An arginine on one of the target's strands lies among three polar side chains of the binder, a charged landmark beside a stretch of leucine, valine and proline. The target is a DUF4397 domain-containing protein from Eubacteriales, and its partner is a helical minibinder of 91 residues. All structures and effects described here are computed predictions, unconfirmed by experiment.

The target sequence is: MDYDFFDINQADSLRQMPGISYIRLFHASPGTPAVDVYANDRLIARGLSYGQFTEYMPLATGTYNIEVFPAGQKNTPILSINLPVSERQVFTLAVIGILPRIGILPIEDEYETLAPGRVNIRFANLSPDSGNLDLVLRGGPEVFTDIGYTEVSDYRSFPPGRYNFFVRPSNSSTNLLLVPVNLLPRRNLTFYVVGNQGIPPGLQVYIPMDGTTYLRV

The starting binder sequence is: MTDEEKDKELKELIEEFEKKIEELKKKMKEKGISLYFLENTAQPVMGQAAIEVKNMKKFQKDPEGGLSKEEILENIKENMEDGLEVIEEQL

Folding the sequences together gives this model.
Amino acid sequence: MDYDFFDINQADSLRQMPGISYIRLFHASPGTPAVDVYANDRLIARGLSYGQFTEYMPLATGTYNIEVFPAGQKNTPILSINLPVSERQVFTLAVIGILPRIGILPIEDEYETLAPGRVNIRFANLSPDSGNLDLVLRGGPEVFTDIGYTEVSDYRSFPPGRYNFFVRPSNSSTNLLLVPVNLLPRRNLTFYVVGNQGIPPGLQVYIPMDGTTYLRV
Amino acid sequence: MTDEEKDKELKELIEEFEKKIEELKKKMKEKGISLYFLENTAQPVMGQAAIEVKNMKKFQKDPEGGLSKEEILENIKENMEDGLEVIEEQL
């Protein structure tokens, strides 16, 4: 819940900077234990467990070395990337894959116009063993198709309301799971499919609100 | 409803849902039906309930998007009911 990345006074000052950027972390690596995450040697998530998101953290423009360690250790990182951050960017950094082949996927949370009476949705396939997936309304039509591992669709504008979606392998009529959801207006949402089809932990879908819904950039 | 009464209602919804899921698992095992769809549907329903509660305060001031705690609980309940209905259709 509380991830130490800056003291509170420093974080508040950054949020007031013009053109500030934001990141959150998402542990989307099934079967990987909890991790500690550092940006430029500063702890930004402690004990981040599979399926968890952090809150969005403000970042100034720059290039950040993002390192992931097994929780409670800072010997050798299990992965490392350099993330260039420009002004007004919002990211979800997803820890993905299955050990020992894990990575960080930077997903830009794009600002879409929040039109009255509309909601924006997109679909992200972070399930390492599912192949390409479709998101389909119960009774049709297909909403997103042929979304491969680590791929994130563009946003689509949708009417608000109560929906039942299926997740299916592409080119199949077999439903893997149902996603019942009430889509509320004036939100940017991502349907994240994670987990494994063939081994534990099983498939999961998370629909967090993307930060471009409420963050000022 | 008080915040304590709402927290109790959520807990009761979760417990009732979990109980119904276990009953359906038992029926599916007796009929030789795979549990994959059931398990893959039950987990997102539970995970999304946690997310919806967490996000509640972020929209309190949005005239089009704010939901009361009662409305959030009703959405969670409806998600659970829809999930159970479709799982039951597999029997």

The binder's second helix runs across the target's strands, the following loop reaches target Leu184 and Arg187, and the third helix faces the landmark arginine, Arg162. Every mutation is in the binder, and each mutant is compared with the template, meaning the best design so far.

The first mutant combines Asn40Phe, Lys58Leu and Gly65Thr, and the predicted outcome is a large decline in binding. In the template, Asn40 hydrogen-bonds to the backbone of target Leu203, Lys58 forms a salt bridge with target Glu55, and the Gly65 backbone bonds to target Arg187. Phenylalanine and leucine cannot supply those side-chain bonds, but the mutant cannot be placed reliably on the target, so the cause remains open.

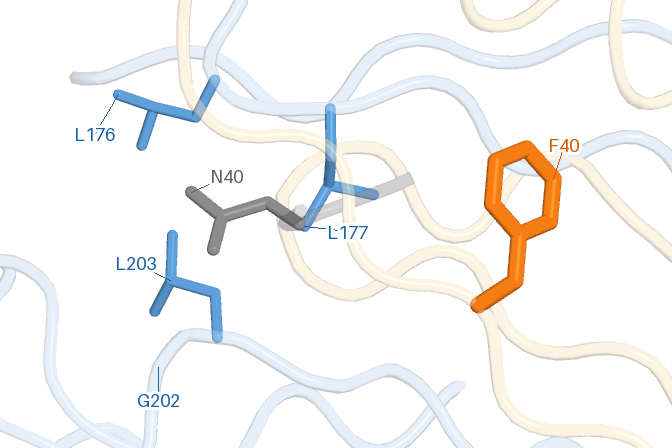
Asn40Phe is overlaid on the template's pose, with the old side chain gray, the new one orange and target Leu176, Leu177, Gly202 and Leu203 blue. Dashes in these pictures mark polar contacts in a single prediction; the discussion ignores those that don't recur across predictions.

Together, Phe37Tyr, Gln48Lys and Asn75Gly seem to hurt predicted binding severely. They add a hydroxyl to a ring lying against target Phe166 and Leu177, put a charge where glutamine bonds to the backbone of target Ile207, and remove the amide that meets target Asn182. Any of these could be costly, and no dependable model of the complex separates them.

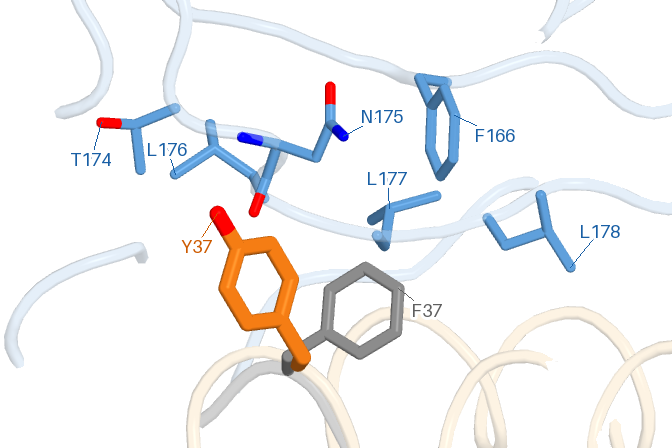
Phe37Tyr is overlaid on the template's pose near target Phe166, Leu176, Leu177 and Leu178.

The computed effect of Tyr36Ser is essentially null, and the template is kept. The tyrosine only grazes target Leu176 and the serine makes no lasting contact, suggesting that the ring contributes little here.

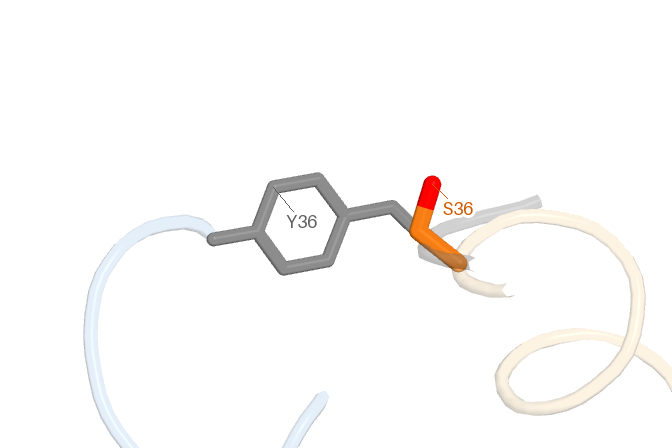
Tyr36Ser is shown with no target residue near enough to draw.

Against the template, Asn40Leu, Asn55Val and Asp62Val are predicted to give a much poorer binder. Asn40 rests against target Leu177 and Leu203 and bonds to the latter's backbone, whereas the leucine finds no stable partner and the binder sits differently. Binder positions 55 and 62 have little or no contact to lose, although valines there could alter the binder's own shape.

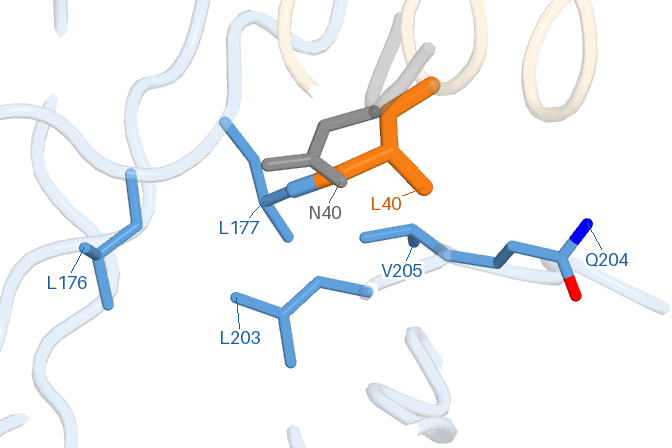
Asn40Leu is shown near target Leu177, Leu203 and Val205, with the template overlaid on the mutant's pose.

When Gln43His is introduced alone, modelled binding declines sharply. The glutamine bonds to target Gln204 through its backbone, while the histidine both bonds to and leans on that residue, which hardly explains the decline. Contacts also shift far away, including loss of the bond from binder Gly65 to target Arg187, so the cost may lie in how the whole binder settles.

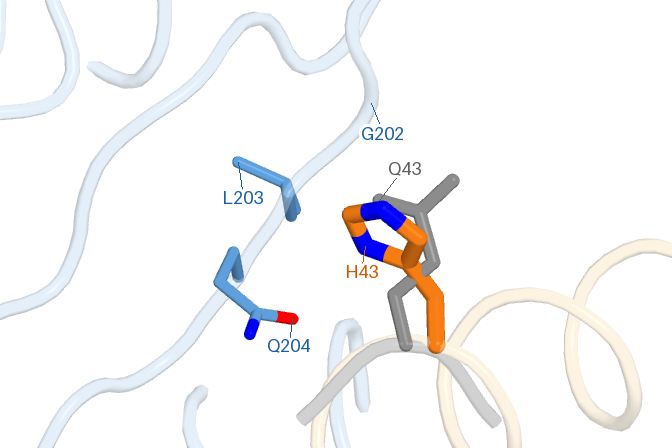
Gln43His is shown beside target Gly202, Leu203 and Gln204.

The next mutant carries Gly65Tyr, in the loop after the second helix, and the predicted outcome is a large improvement. Glycine offers only a backbone hydrogen bond to target Arg187. Tyrosine nestles among target Arg187, Met209, Thr213 and Tyr214 and bonds to the backbones of Arg186 and Thr213. The gain plausibly comes from a residue that covers nonpolar surface while also satisfying polar backbone groups. This mutant becomes the template.

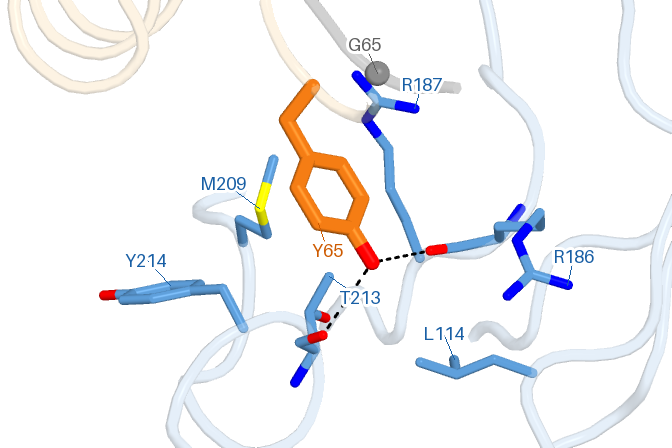
Gly65Tyr is shown among target Arg186, Arg187, Met209, Thr213 and Tyr214, with the earlier binder overlaid on the mutant's pose.

The Ile51Trp mutation seems to hurt computed binding and is not kept. Isoleucine, on the second helix, fits against target Tyr206 and Pro208, whereas tryptophan meets target Phe53, Ile207 and Pro208. Further along the helix, binder Asn40 loses its packing and Gln43 its bond to the backbone of target Leu203, as though the bulky indole levers the helix out of place.

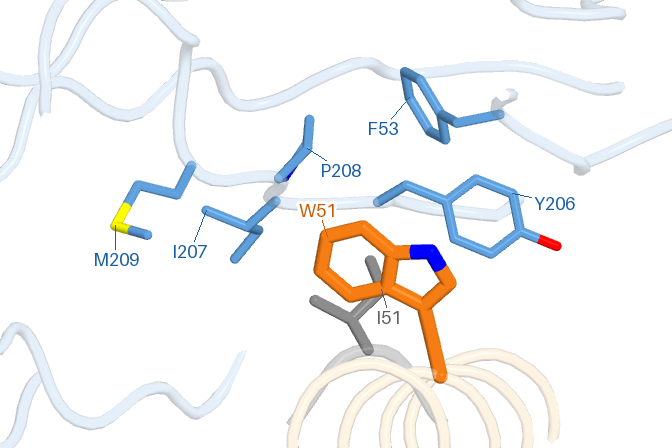
Ile51Trp is shown against target Phe53, Tyr206, Ile207 and Pro208.

For Lys58Asn, Phe59Leu and Asn79Met together, the predicted effect is strongly unfavorable. The salt bridge from position 58 to target Glu55 becomes a hydrogen bond, while Leu59 keeps phenylalanine's partners, target Met209 and Tyr214, with a smaller side chain. Met79 touches target Pro180 and Val181 but gives up asparagine's bond to Arg162. Weakening polar anchors on both helices may be responsible, though no mutation can be blamed individually.

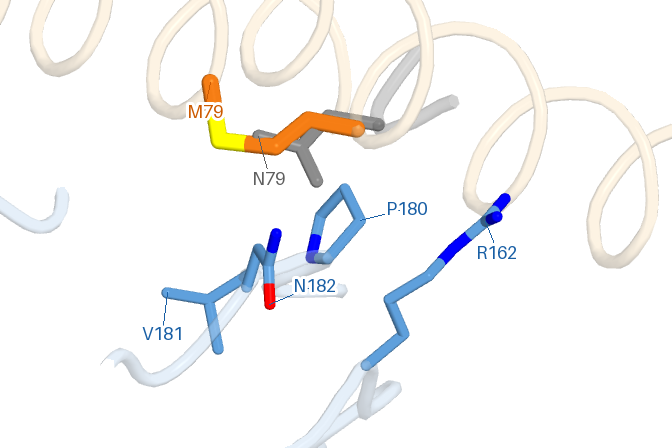
Asn79Met is shown near target Arg162, Pro180, Val181 and Asn182.

Relative to the template, Lys6Phe, Tyr36Ser and Pro44Thr are predicted to make a better binder, and all three are carried forward. Position 6, on the first helix, makes no sustained contact in either form, and Ser36 forfeits a bond that tyrosine makes in this template to the backbone of target Gln197. Where proline touches only target Val205, threonine also reaches Leu177 and Val179 and bonds to the Val205 backbone. Its methyl and hydroxyl suit this mixed surface, and removing proline may relax the second helix. That makes it a plausible contributor, although it is not tested alone.

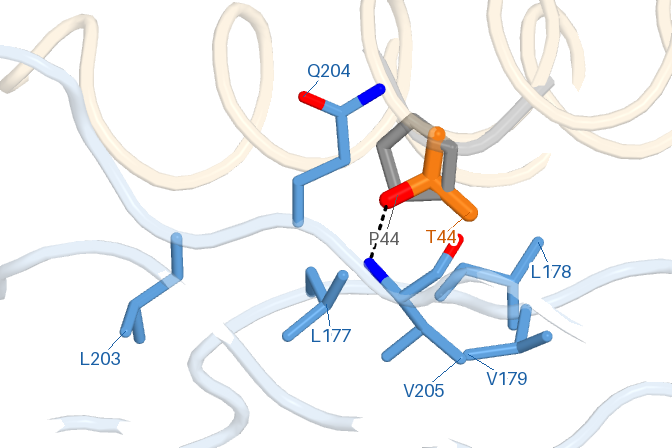
Pro44Thr is shown against target Leu177, Val179 and Val205.

When Lys57Leu, Lys58Leu and Asn79Asp enter this new template, predicted binding holds steady, and they are not adopted. Position 57 stays clear of the target. Leu58 still touches target Glu55 but cannot pair with its charge, while Asp79 turns a hydrogen bond to target Arg162 into a salt bridge. The loss and gain may cancel, or both may be small.

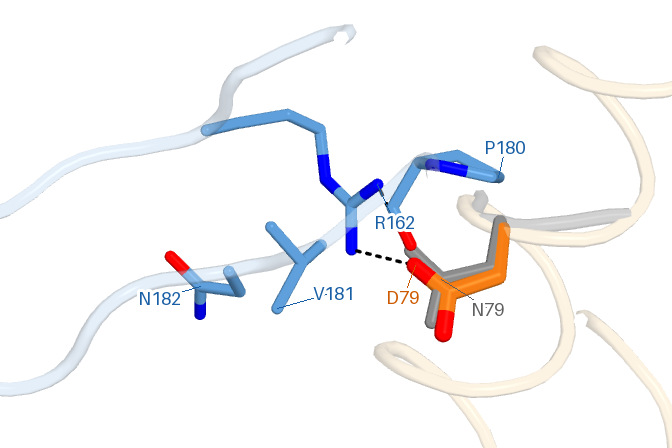
Asn79Asp is shown near target Arg162 and Pro180.

A single mutation, Glu78Gln, is made in the third helix, and the computed outcome is no appreciable change. Glutamine still lies against target Arg162 but loses the salt bridge. That charge pair may be dispensable because binder Asp82 engages the same arginine.

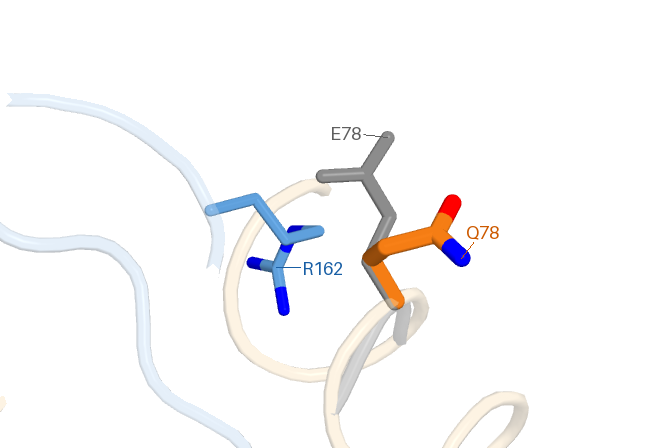
Glu78Gln is shown beside target Arg162.

Combining Thr44Tyr, Leu67Asp and Asp82Gln seems to do little to modelled binding. Tyr44 keeps contact with target Val179 and Val205, extends to Ile207, and bonds to the backbone of Pro180 instead of Val205. Asp67 largely loses leucine's contact with target Leu184, and Gln82 trades the salt bridge with target Arg162 for a hydrogen bond to Asn164. Position 44 apparently has room for a ring, whose added contacts might offset the other losses.

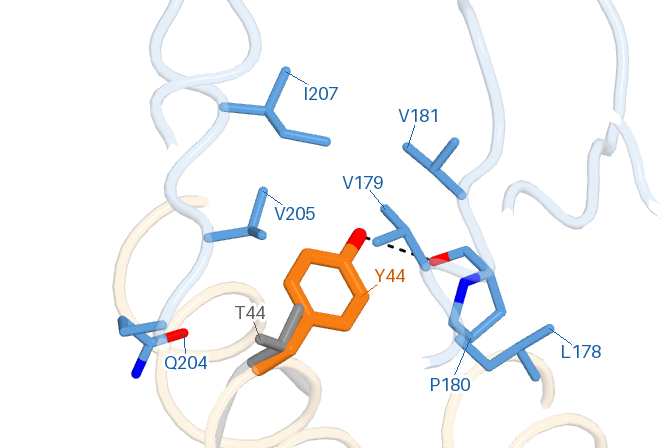
Thr44Tyr is shown among target Val179, Pro180, Val205 and Ile207.

The predicted effect of Asn40Met, Glu64Gly and Glu78Gln is about neutral. Methionine lacks asparagine's bonds to the target backbone but stays against Leu177 and Leu203, and the other mutations remove salt bridges to target Arg186 and Arg162. Hydrogen bonding by binder residue 40 thus appears optional in this template, which cautions against blaming that position alone for the earlier declines with phenylalanine and leucine.

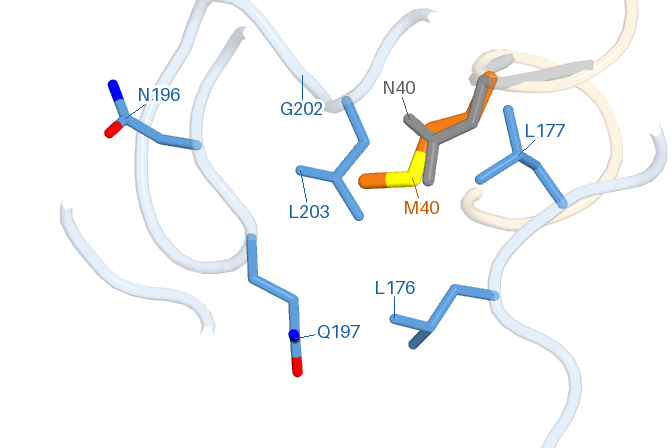
Asn40Met is shown near target Leu177, Gly202 and Leu203.

Against the template, Gln48Ile is expected to leave binding about unchanged. Glutamine both touches target Ile207 and bonds to its backbone, whereas isoleucine keeps only the packing. A nonpolar contact with this nonpolar residue seems to suffice.

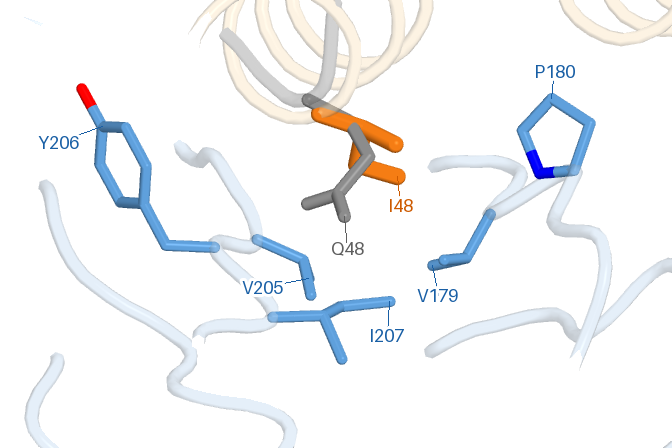
Gln48Ile is shown near target Val179, Pro180 and Ile207.

When Gln43His is introduced into the current template, computed binding holds steady. Histidine loses glutamine's bonds to the backbones of target Gly202 and Leu203 but preserves the contacts with Gln204. Since the same mutation is predicted to be very damaging in the starting design, the mutations adopted since then may hold the binder firmly enough to absorb it.

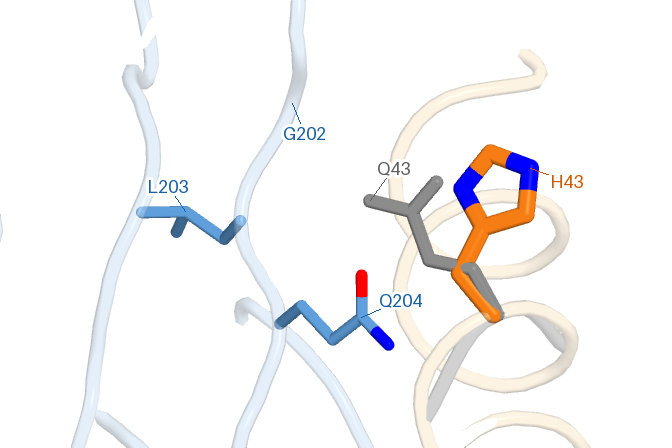
Gln43His is shown with target Gly202, Leu203 and Gln204.

The best design overall carries Lys6Phe, Tyr36Ser, Pro44Thr and Gly65Tyr. Its interface is modelled with confidence, and it is predicted to bind far better than the starting design.

Its sequence is: MTDEEFDKELKELIEEFEKKIEELKKKMKEKGISLSFLENTAQTVMGQAAIEVKNMKKFQKDPEYGLSKEEILENIKENMEDGLEVIEEQL

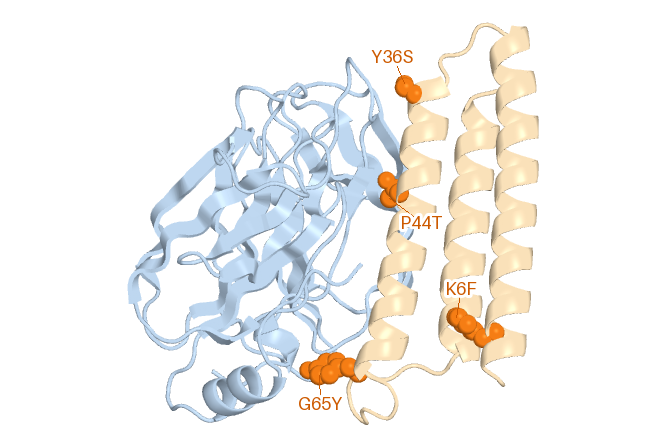
The whole final complex is shown with the target pale blue, the binder pale orange and the side chains that differ from the start as orange spheres.

The predictions most clearly favor tyrosine at binder position 65, where it combines packing with backbone bonds near target Arg187 and Thr213. Along the second helix, the best design sets Phe37 against target Phe166 and the neighboring leucines, while Asn40, Thr41, Gln43, Thr44 and Gln48 both pack and bond to the target backbone. Threonine or tyrosine appears suitable at 44, though each is seen only alongside other mutations, and in the best template positions 40, 43 and 48 tolerate replacements that preserve packing. On the third helix, the favored designs keep asparagine or aspartate at 79 facing target Arg162, while individual salt bridges appear negotiable. The predictions argue against tryptophan in place of the compact Ile51, against the combinations that disturb several anchors in the earlier templates, and against assuming that a mutation tolerated in one template is safe in another.